# Shaping a minibinder against thioredoxin

Our target is a thioredoxin, a small redox protein, from an unclassified Coraliomargarita. The site takes in its WCGPC motif and the neighbouring loops and helices.

Here is the target sequence, possibly one domain of the protein: MKNIHHIQSASELDTIIQHSTQPVVVDYWAPWCGPCKALNPILESAADELGDEAIIAKVNIDEHPQLARKNDVGSIPTLFYFNKGRIRHRSTGITDRSGIVTRVRSYATASEPQAV

And here is our starting binder, 84 residues long: GERRRRARAILREARARFREVLRTARSFEEAREEFYRLAREYGAKVREIFPDVLDADEARDFIGQRLYRIALRDEEFFERMERQ

Modelled complex:
Amino acid sequence: MKNIHHIQSASELDTIIQHSTQPVVVDYWAPWCGPCKALNPILESAADELGDEAIIAKVNIDEHPQLARKNDVGSIPTLFYFNKGRIRHRSTGITDRSGIVTRVRSYATASEPQAV
Amino acid sequence: GERRRRARAILREARARFREVLRTARSFEEAREEFYRLAREYGAKVREIFPDVLDADEARDFIGQRLYRIALRDEEFFERMERQ
């Protein structure tokens, strides 16, 4: 079962990021974006491999321009990697499945001090 | 060369028209509709210059990314939208 959420509001995204027990990957995309379309099957394949190890949240910047601006998403696609409410990595541009899976698993198993 | 100069001129015009959209749009939806119109129009023009390199989606993306960056940095546009 894939954990892919198509975000409907900023509060939904914040809830997922802040309260999930597993890593969260946030994909900022738009329908006009060719590389975003190319990333879709890669992200789906990563989600299939990860299963419950991660939650994937997709943010359509056409529908959520303020959220994109708030997070300084200067080009798309952009992926943010969160674990336990904290950002661990962001990348811009297309990436492959193994890159996504490796990062998620790395952040899920890393020891980290209790927050901030 | 010549093709690059033509592409830069096309992009300059697209940017100028989109800045006008951002200055006058009354909603995010209105700005988005005009964004798509401009991306399609100017994407087609860029594709005419590079027909063997870019398909229609790639040309729209080229224009779209550059117009999107303008919108993202337009504080007055976002402030005006937030007042609504």

Every structure and outcome we discuss is a computed prediction, not a laboratory measurement. Changes always refer to the binder. Each candidate is built on the running best and compared with it, and its changes carry forward only if it takes that place.

## Around the target's tryptophan

We begin with R32F+D61W+Q65V. In helix 2, binder R32 rests on target D62. In helix 3, binder D61 lies against target P35, while binder Q65 packs on target W32 and hydrogen-bonds to the target's I76 backbone. The combination is predicted to be severely damaging. No reliable binding arrangement emerges, and we cannot tell which change is responsible.

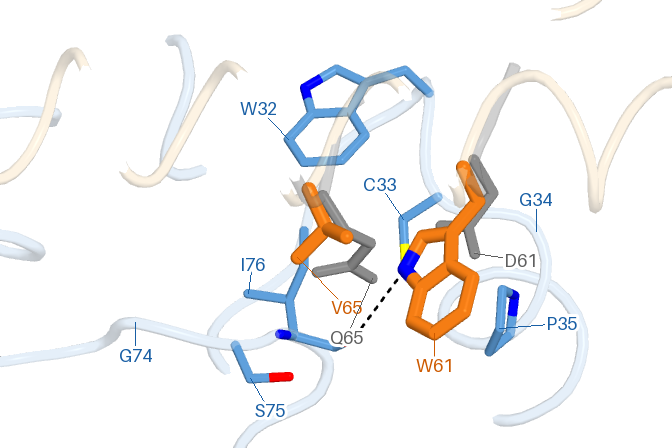
D61W and Q65V near target W32, P35 and I76, with old side chains in gray, new ones in orange and target residues in blue. The close-ups each come from a single predicted structure, whose polar contacts are dashed; the description keeps to bonds found in a majority of the models.

Now take Y36N. This helix 2 tyrosine lies against target W32 and D62, hydrogen-bonding to the latter. The change is predicted to impair binding. Asparagine only grazes the tryptophan, and is probably too short to bridge the two.

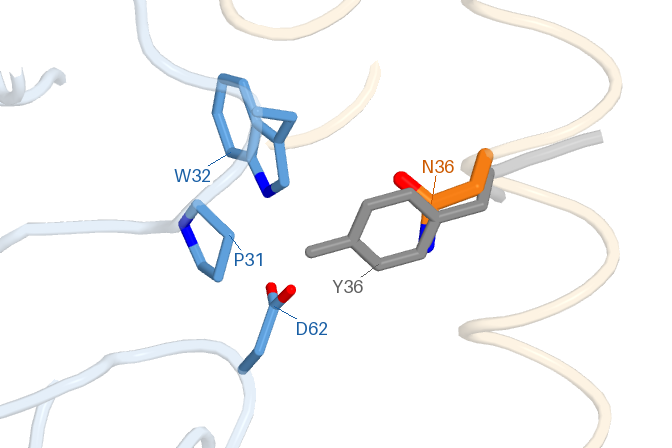
Y36N with target P31, W32 and D62.

## The flank around target R69

F78Y adds a hydroxyl to a helix 4 ring that covers target P65, Q66 and R69. It is predicted to destabilize the complex. Tyrosine touches the same residues, so the contacts leave this unexplained.

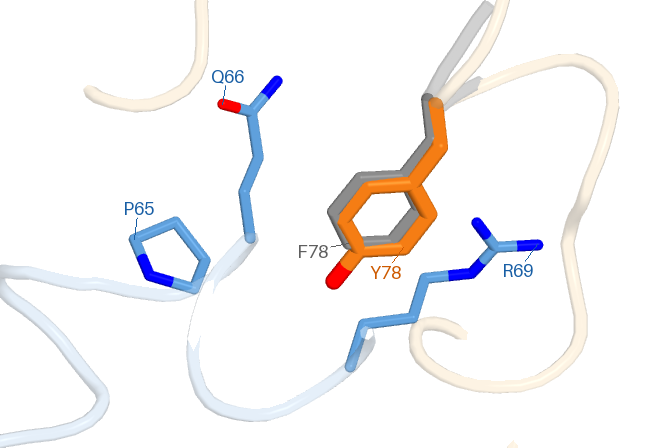
F78Y with target P65, Q66 and R69.

In helix 3, L72F replaces a leucine resting on target R69 and G74. This is predicted to be advantageous, and becomes the running best. Phenylalanine keeps both contacts and reaches target D72 and V73, while its backbone hydrogen-bonds to target R69. The broader ring seems to cover this loop more fully.

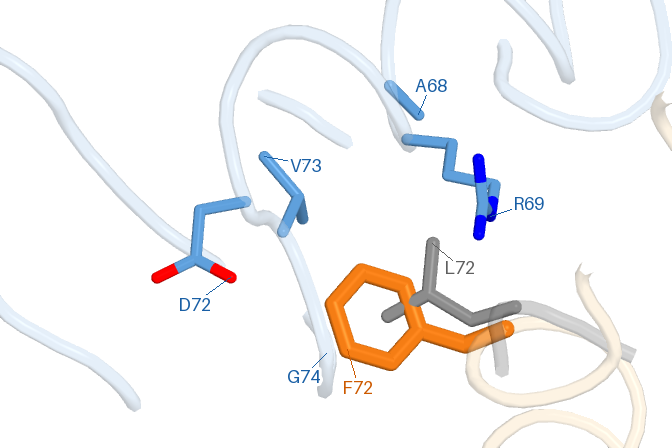
L72F with target R69, D72, V73 and G74.

## Helix 3 and the cysteine motif

What about Q65L alone? The glutamine, remember, meets target W32 and the I76 backbone. The change is predicted to impair binding sharply. Leucine makes no hydrogen bond and hardly meets the tryptophan, suggesting that a branched, nonpolar side chain fits poorly here.

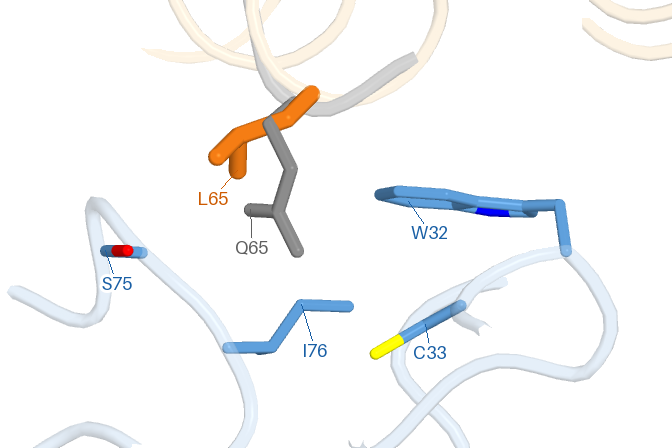
Q65L with target W32, C33 and I76.

Next comes D61S. In the running best, this aspartate hydrogen-bonds to the backbone of target G34. Serine is predicted to improve binding, and we carry it forward. The hydrogen bond survives, so the benefit may come from making it with a smaller, neutral group that gives up water more easily.

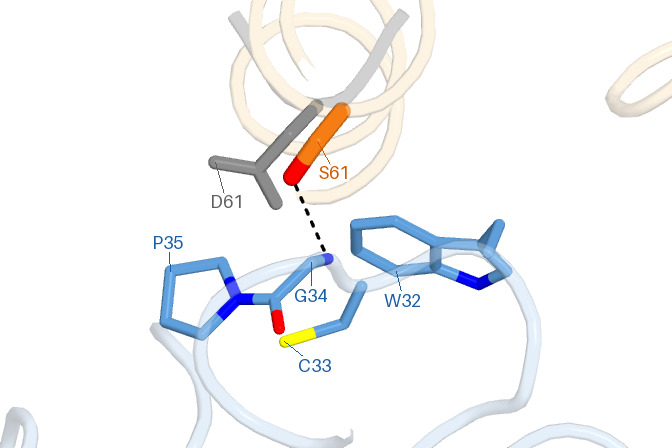
D61S with target C33, G34 and P35.

D57E lengthens a helix 3 aspartate that at this point only brushes target K37. It is predicted to be tolerated, with no clear gain, so aspartate stays. Glutamate does form a salt bridge with the lysine, but exposed charge pairs often contribute little.

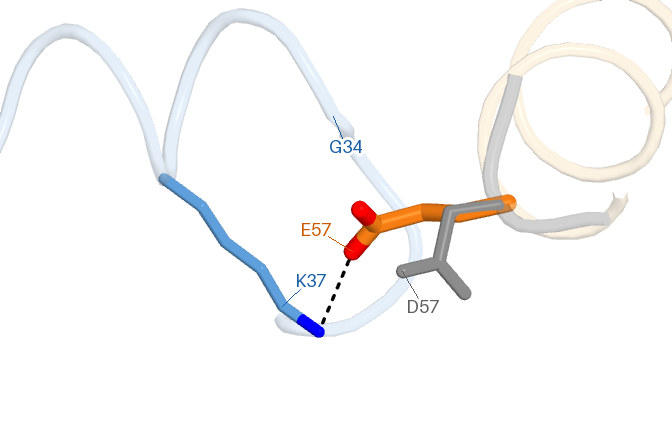
D57E with target G34 and K37.

D57W swaps that same lightly engaged aspartate for a large ring. Here the complex is predicted to be destabilized. Tryptophan leans on target K37, and binder R60 is no longer near that like charge, yet neither is enough. An acidic group may simply suit the lysine's surroundings better.

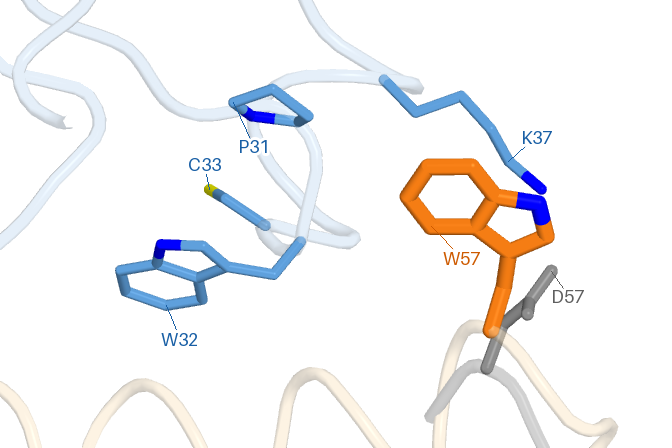
D57W with target P31, W32 and K37.

## The edge and centre of the site

Over in helix 2, F28L replaces a ring lying across target P65 and Q66. The change is predicted to be damaging. Leucine retains only the proline contact, so the ring's breadth probably matters.

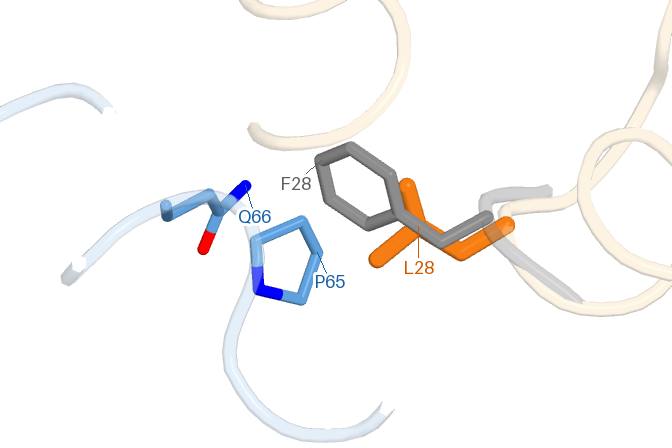
F28L with target P65 and Q66.

G64E adds a side chain in helix 3, where glycine just skims target W32. It is predicted to destabilize the complex greatly. Glutamate presses on the tryptophan, binder S61 loses its hydrogen bond to target G34, and binder R60 parts from target K37. Glycine presumably leaves room for the helix to sit close.

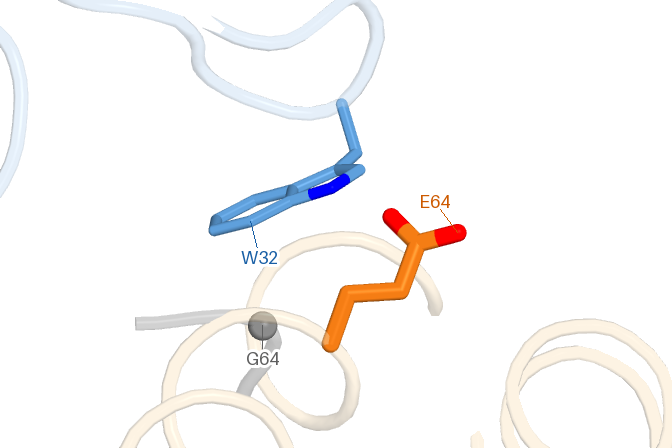
G64E with target W32.

With F35Y, we alter a helix 2 phenylalanine that also rests against target W32. Binding is predicted to be heavily impaired. The model cannot place the binder with confidence; perhaps this snug, nonpolar spot has no room for a hydroxyl.

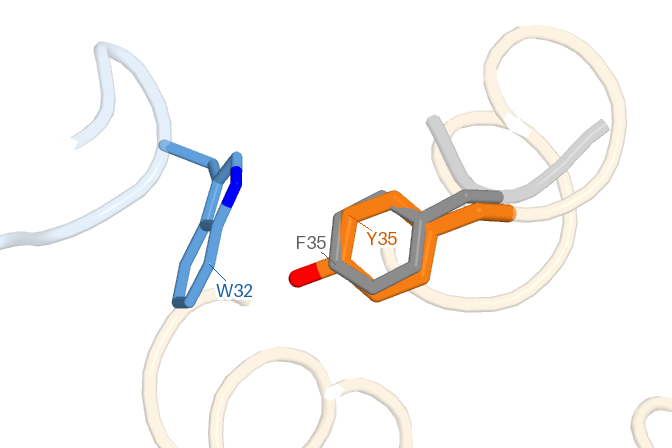
F35Y with target W32.

We return to F78Y, now with binder F72 and S61 in place and the phenylalanine still covering target P65, Q66 and R69. This time it is predicted to be tolerated, making little difference, and is not kept. Tyrosine touches the proline and arginine but loses the glutamine. In neither background does the hydroxyl offer an advantage.

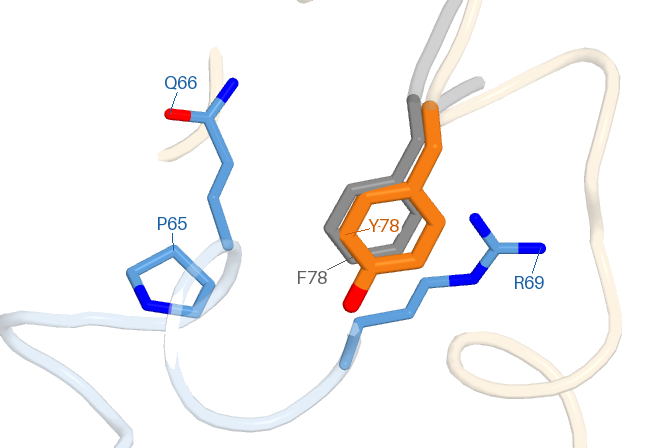
F78Y with target P65, Q66 and R69.

F35L tries an aliphatic replacement for the ring beside target W32. It is predicted to be highly damaging. Leucine still meets the tryptophan, and binder R60 gains a hydrogen bond to that residue's backbone, but binder R32 and Y36 lose their hydrogen bonds to target D62. Phenylalanine's exact shape appears to keep helix 2 seated.

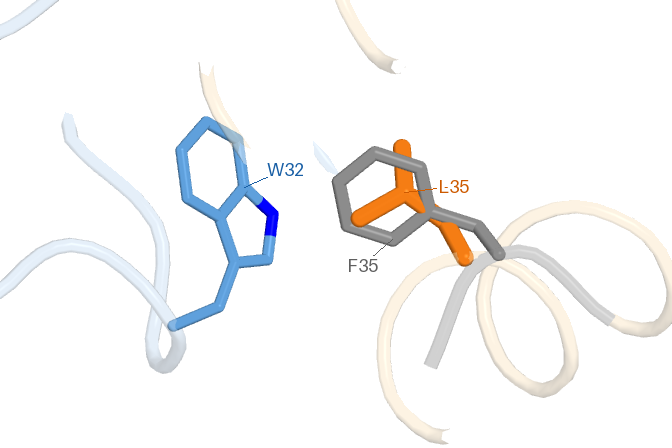
F35L with target W32.

E82P sits near the end of helix 4, where glutamate scarcely reaches target Q66. The predicted effect is neutral, so the running best stands. The new residue's backbone hydrogen-bonds to that glutamine, and proline likely disturbs little so near the terminus.

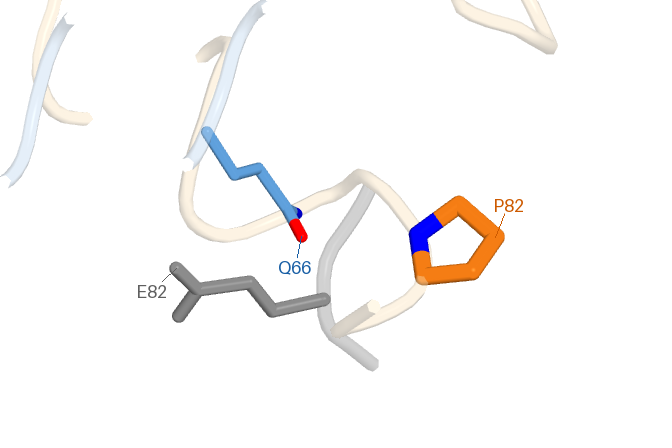
E82P with target Q66.

## Across the binding face

Consider S61T+Y68P+F78W. Binder S61 bonds to the target's G34 backbone, and binder F78 covers target P65, Q66 and R69. Binder Y68, in helix 3, packs against target W32, I61, G74 and S75 and hydrogen-bonds to the V73 backbone. Together, the changes are predicted to destabilize the complex severely. No dependable arrangement is found. Proline is a natural suspect, since it removes a well-connected ring and can break a helix, but it is not tested alone.

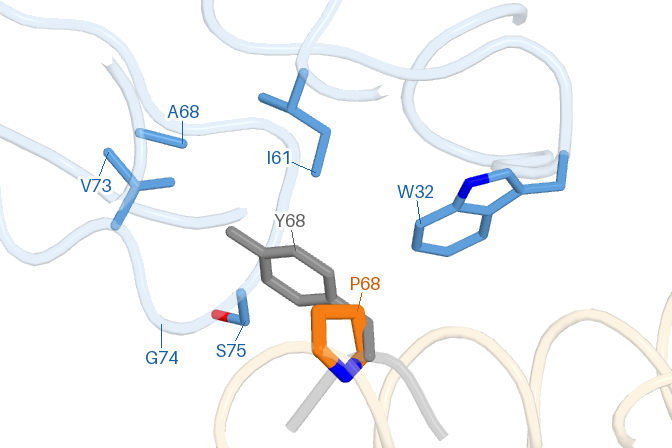
Y68P with target W32, I61, V73 and G74.

Y36H revisits the tyrosine spanning target W32 and D62. Histidine is predicted to impair binding. It preserves the tryptophan contact and the hydrogen bond but no longer packs on the aspartate. Taken with asparagine, this suggests that the position needs tyrosine's full reach.

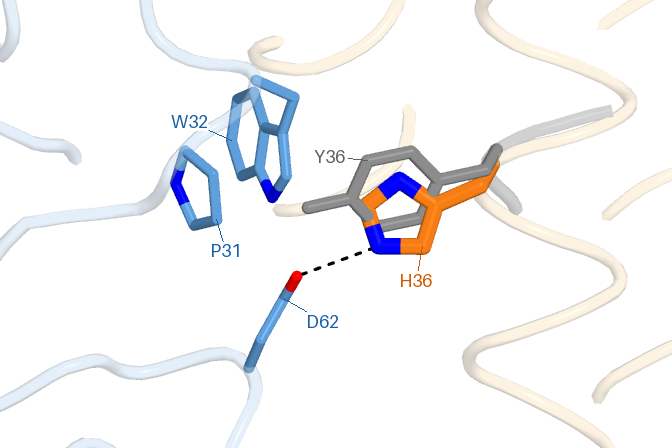
Y36H with target P31, W32 and D62.

Then we have F35M+F72R+E75L. Binder F35 rests on target W32, binder F72 spans target R69 and the D72–G74 loop, and binder E75, in helix 4, lightly touches target R69. The set is predicted to be very damaging. The binder's placement becomes uncertain. Losing two interface rings could explain that, though we cannot apportion the effect.

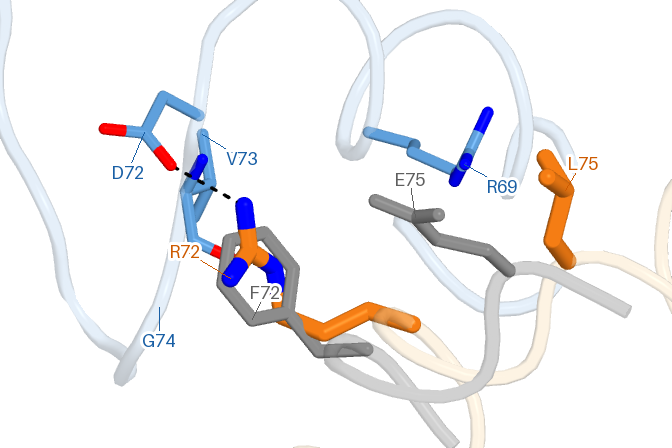
F72R and E75L with target R69, D72, V73 and G74.

In R32L+Q65H+F78W, the binder gives up an arginine that packs on target D62 and bonds to its backbone, the glutamine at target W32 and I76, and the phenylalanine over target P65, Q66 and R69. The combination is predicted to improve binding, and becomes the running best. Leucine and tryptophan keep their predecessors' packing partners, while histidine lies against target W32, C33 and P35. Better surface fit may outweigh the lost hydrogen bonds to target D62 and I76, but no single change can claim the credit.

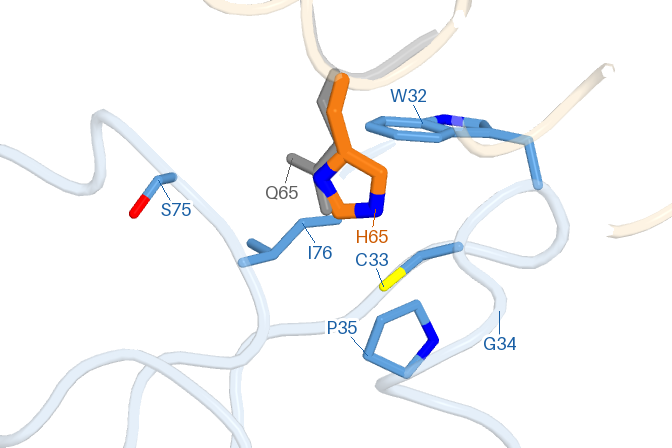
Q65H with target W32, C33, P35 and I76.

H65L+Y68W+F72R replaces that histidine on the cysteine motif, the tyrosine against target W32, I61, V73 and G74, and the phenylalanine spanning target R69 and the D72–G74 loop. Binding is predicted to be greatly impaired. Leucine leaves the motif for target S75. Tryptophan trades target G74 for P65 and A68, and arginine forms a salt bridge with target D72 but stops packing on R69. New hydrogen bonds, including binder S61 to the target's W32 backbone, do not compensate. Leucine's earlier showing at binder position 65 makes it a plausible contributor.

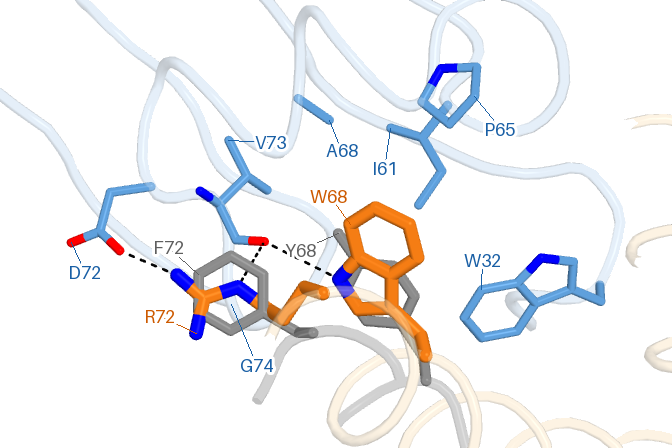
Y68W and F72R with target W32, I61, P65 and D72.

## What this target asks of a binder

The best design carries R32L+D61S+Q65H+L72F+F78W. Its interface is modelled with confidence, and it is predicted to bind far better than the start.

Here is its sequence: GERRRRARAILREARARFREVLRTARSFEEALEEFYRLAREYGAKVREIFPDVLDADEARSFIGHRLYRIAFRDEEFWERMERQ

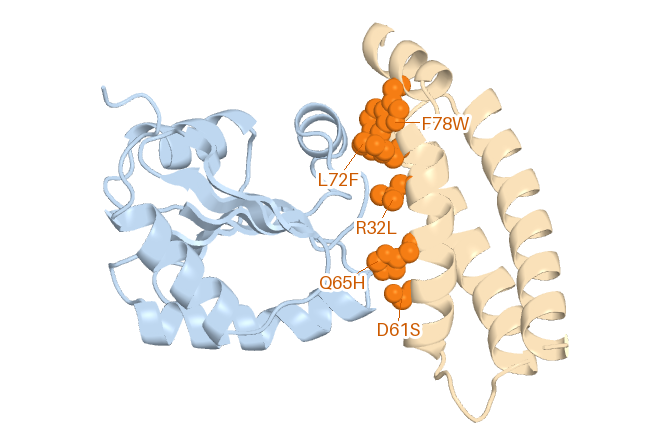
The final complex, with the target in pale blue, the binder in pale orange and side chains that differ from the start as orange spheres.

The predictions favor surrounding target W32 with closely fitted rings: phenylalanine at binder position 35, tyrosine at 36 reaching target D62, and tyrosine at 68 bonding to the target's V73 backbone. Beside the cysteine motif, they favor glycine at binder position 64 and a small, neutral hydrogen-bonding residue at 61.

On the flank, they favor phenylalanine at binder position 28, over target P65 and Q66, and at 72, over target R69 and the adjoining loop. Binder E75 forms a salt bridge with that arginine in the final model. Binder L32, H65 and W78 are supported only as a set, and the evidence for Y68 also comes from combined changes.

The predictions argue against tyrosine or leucine at binder position 35, shorter side chains at 28 or 36, tryptophan at 57, glutamate at 64 and leucine at 65. Overall, close shape matching appears to count for more here than an extra salt bridge.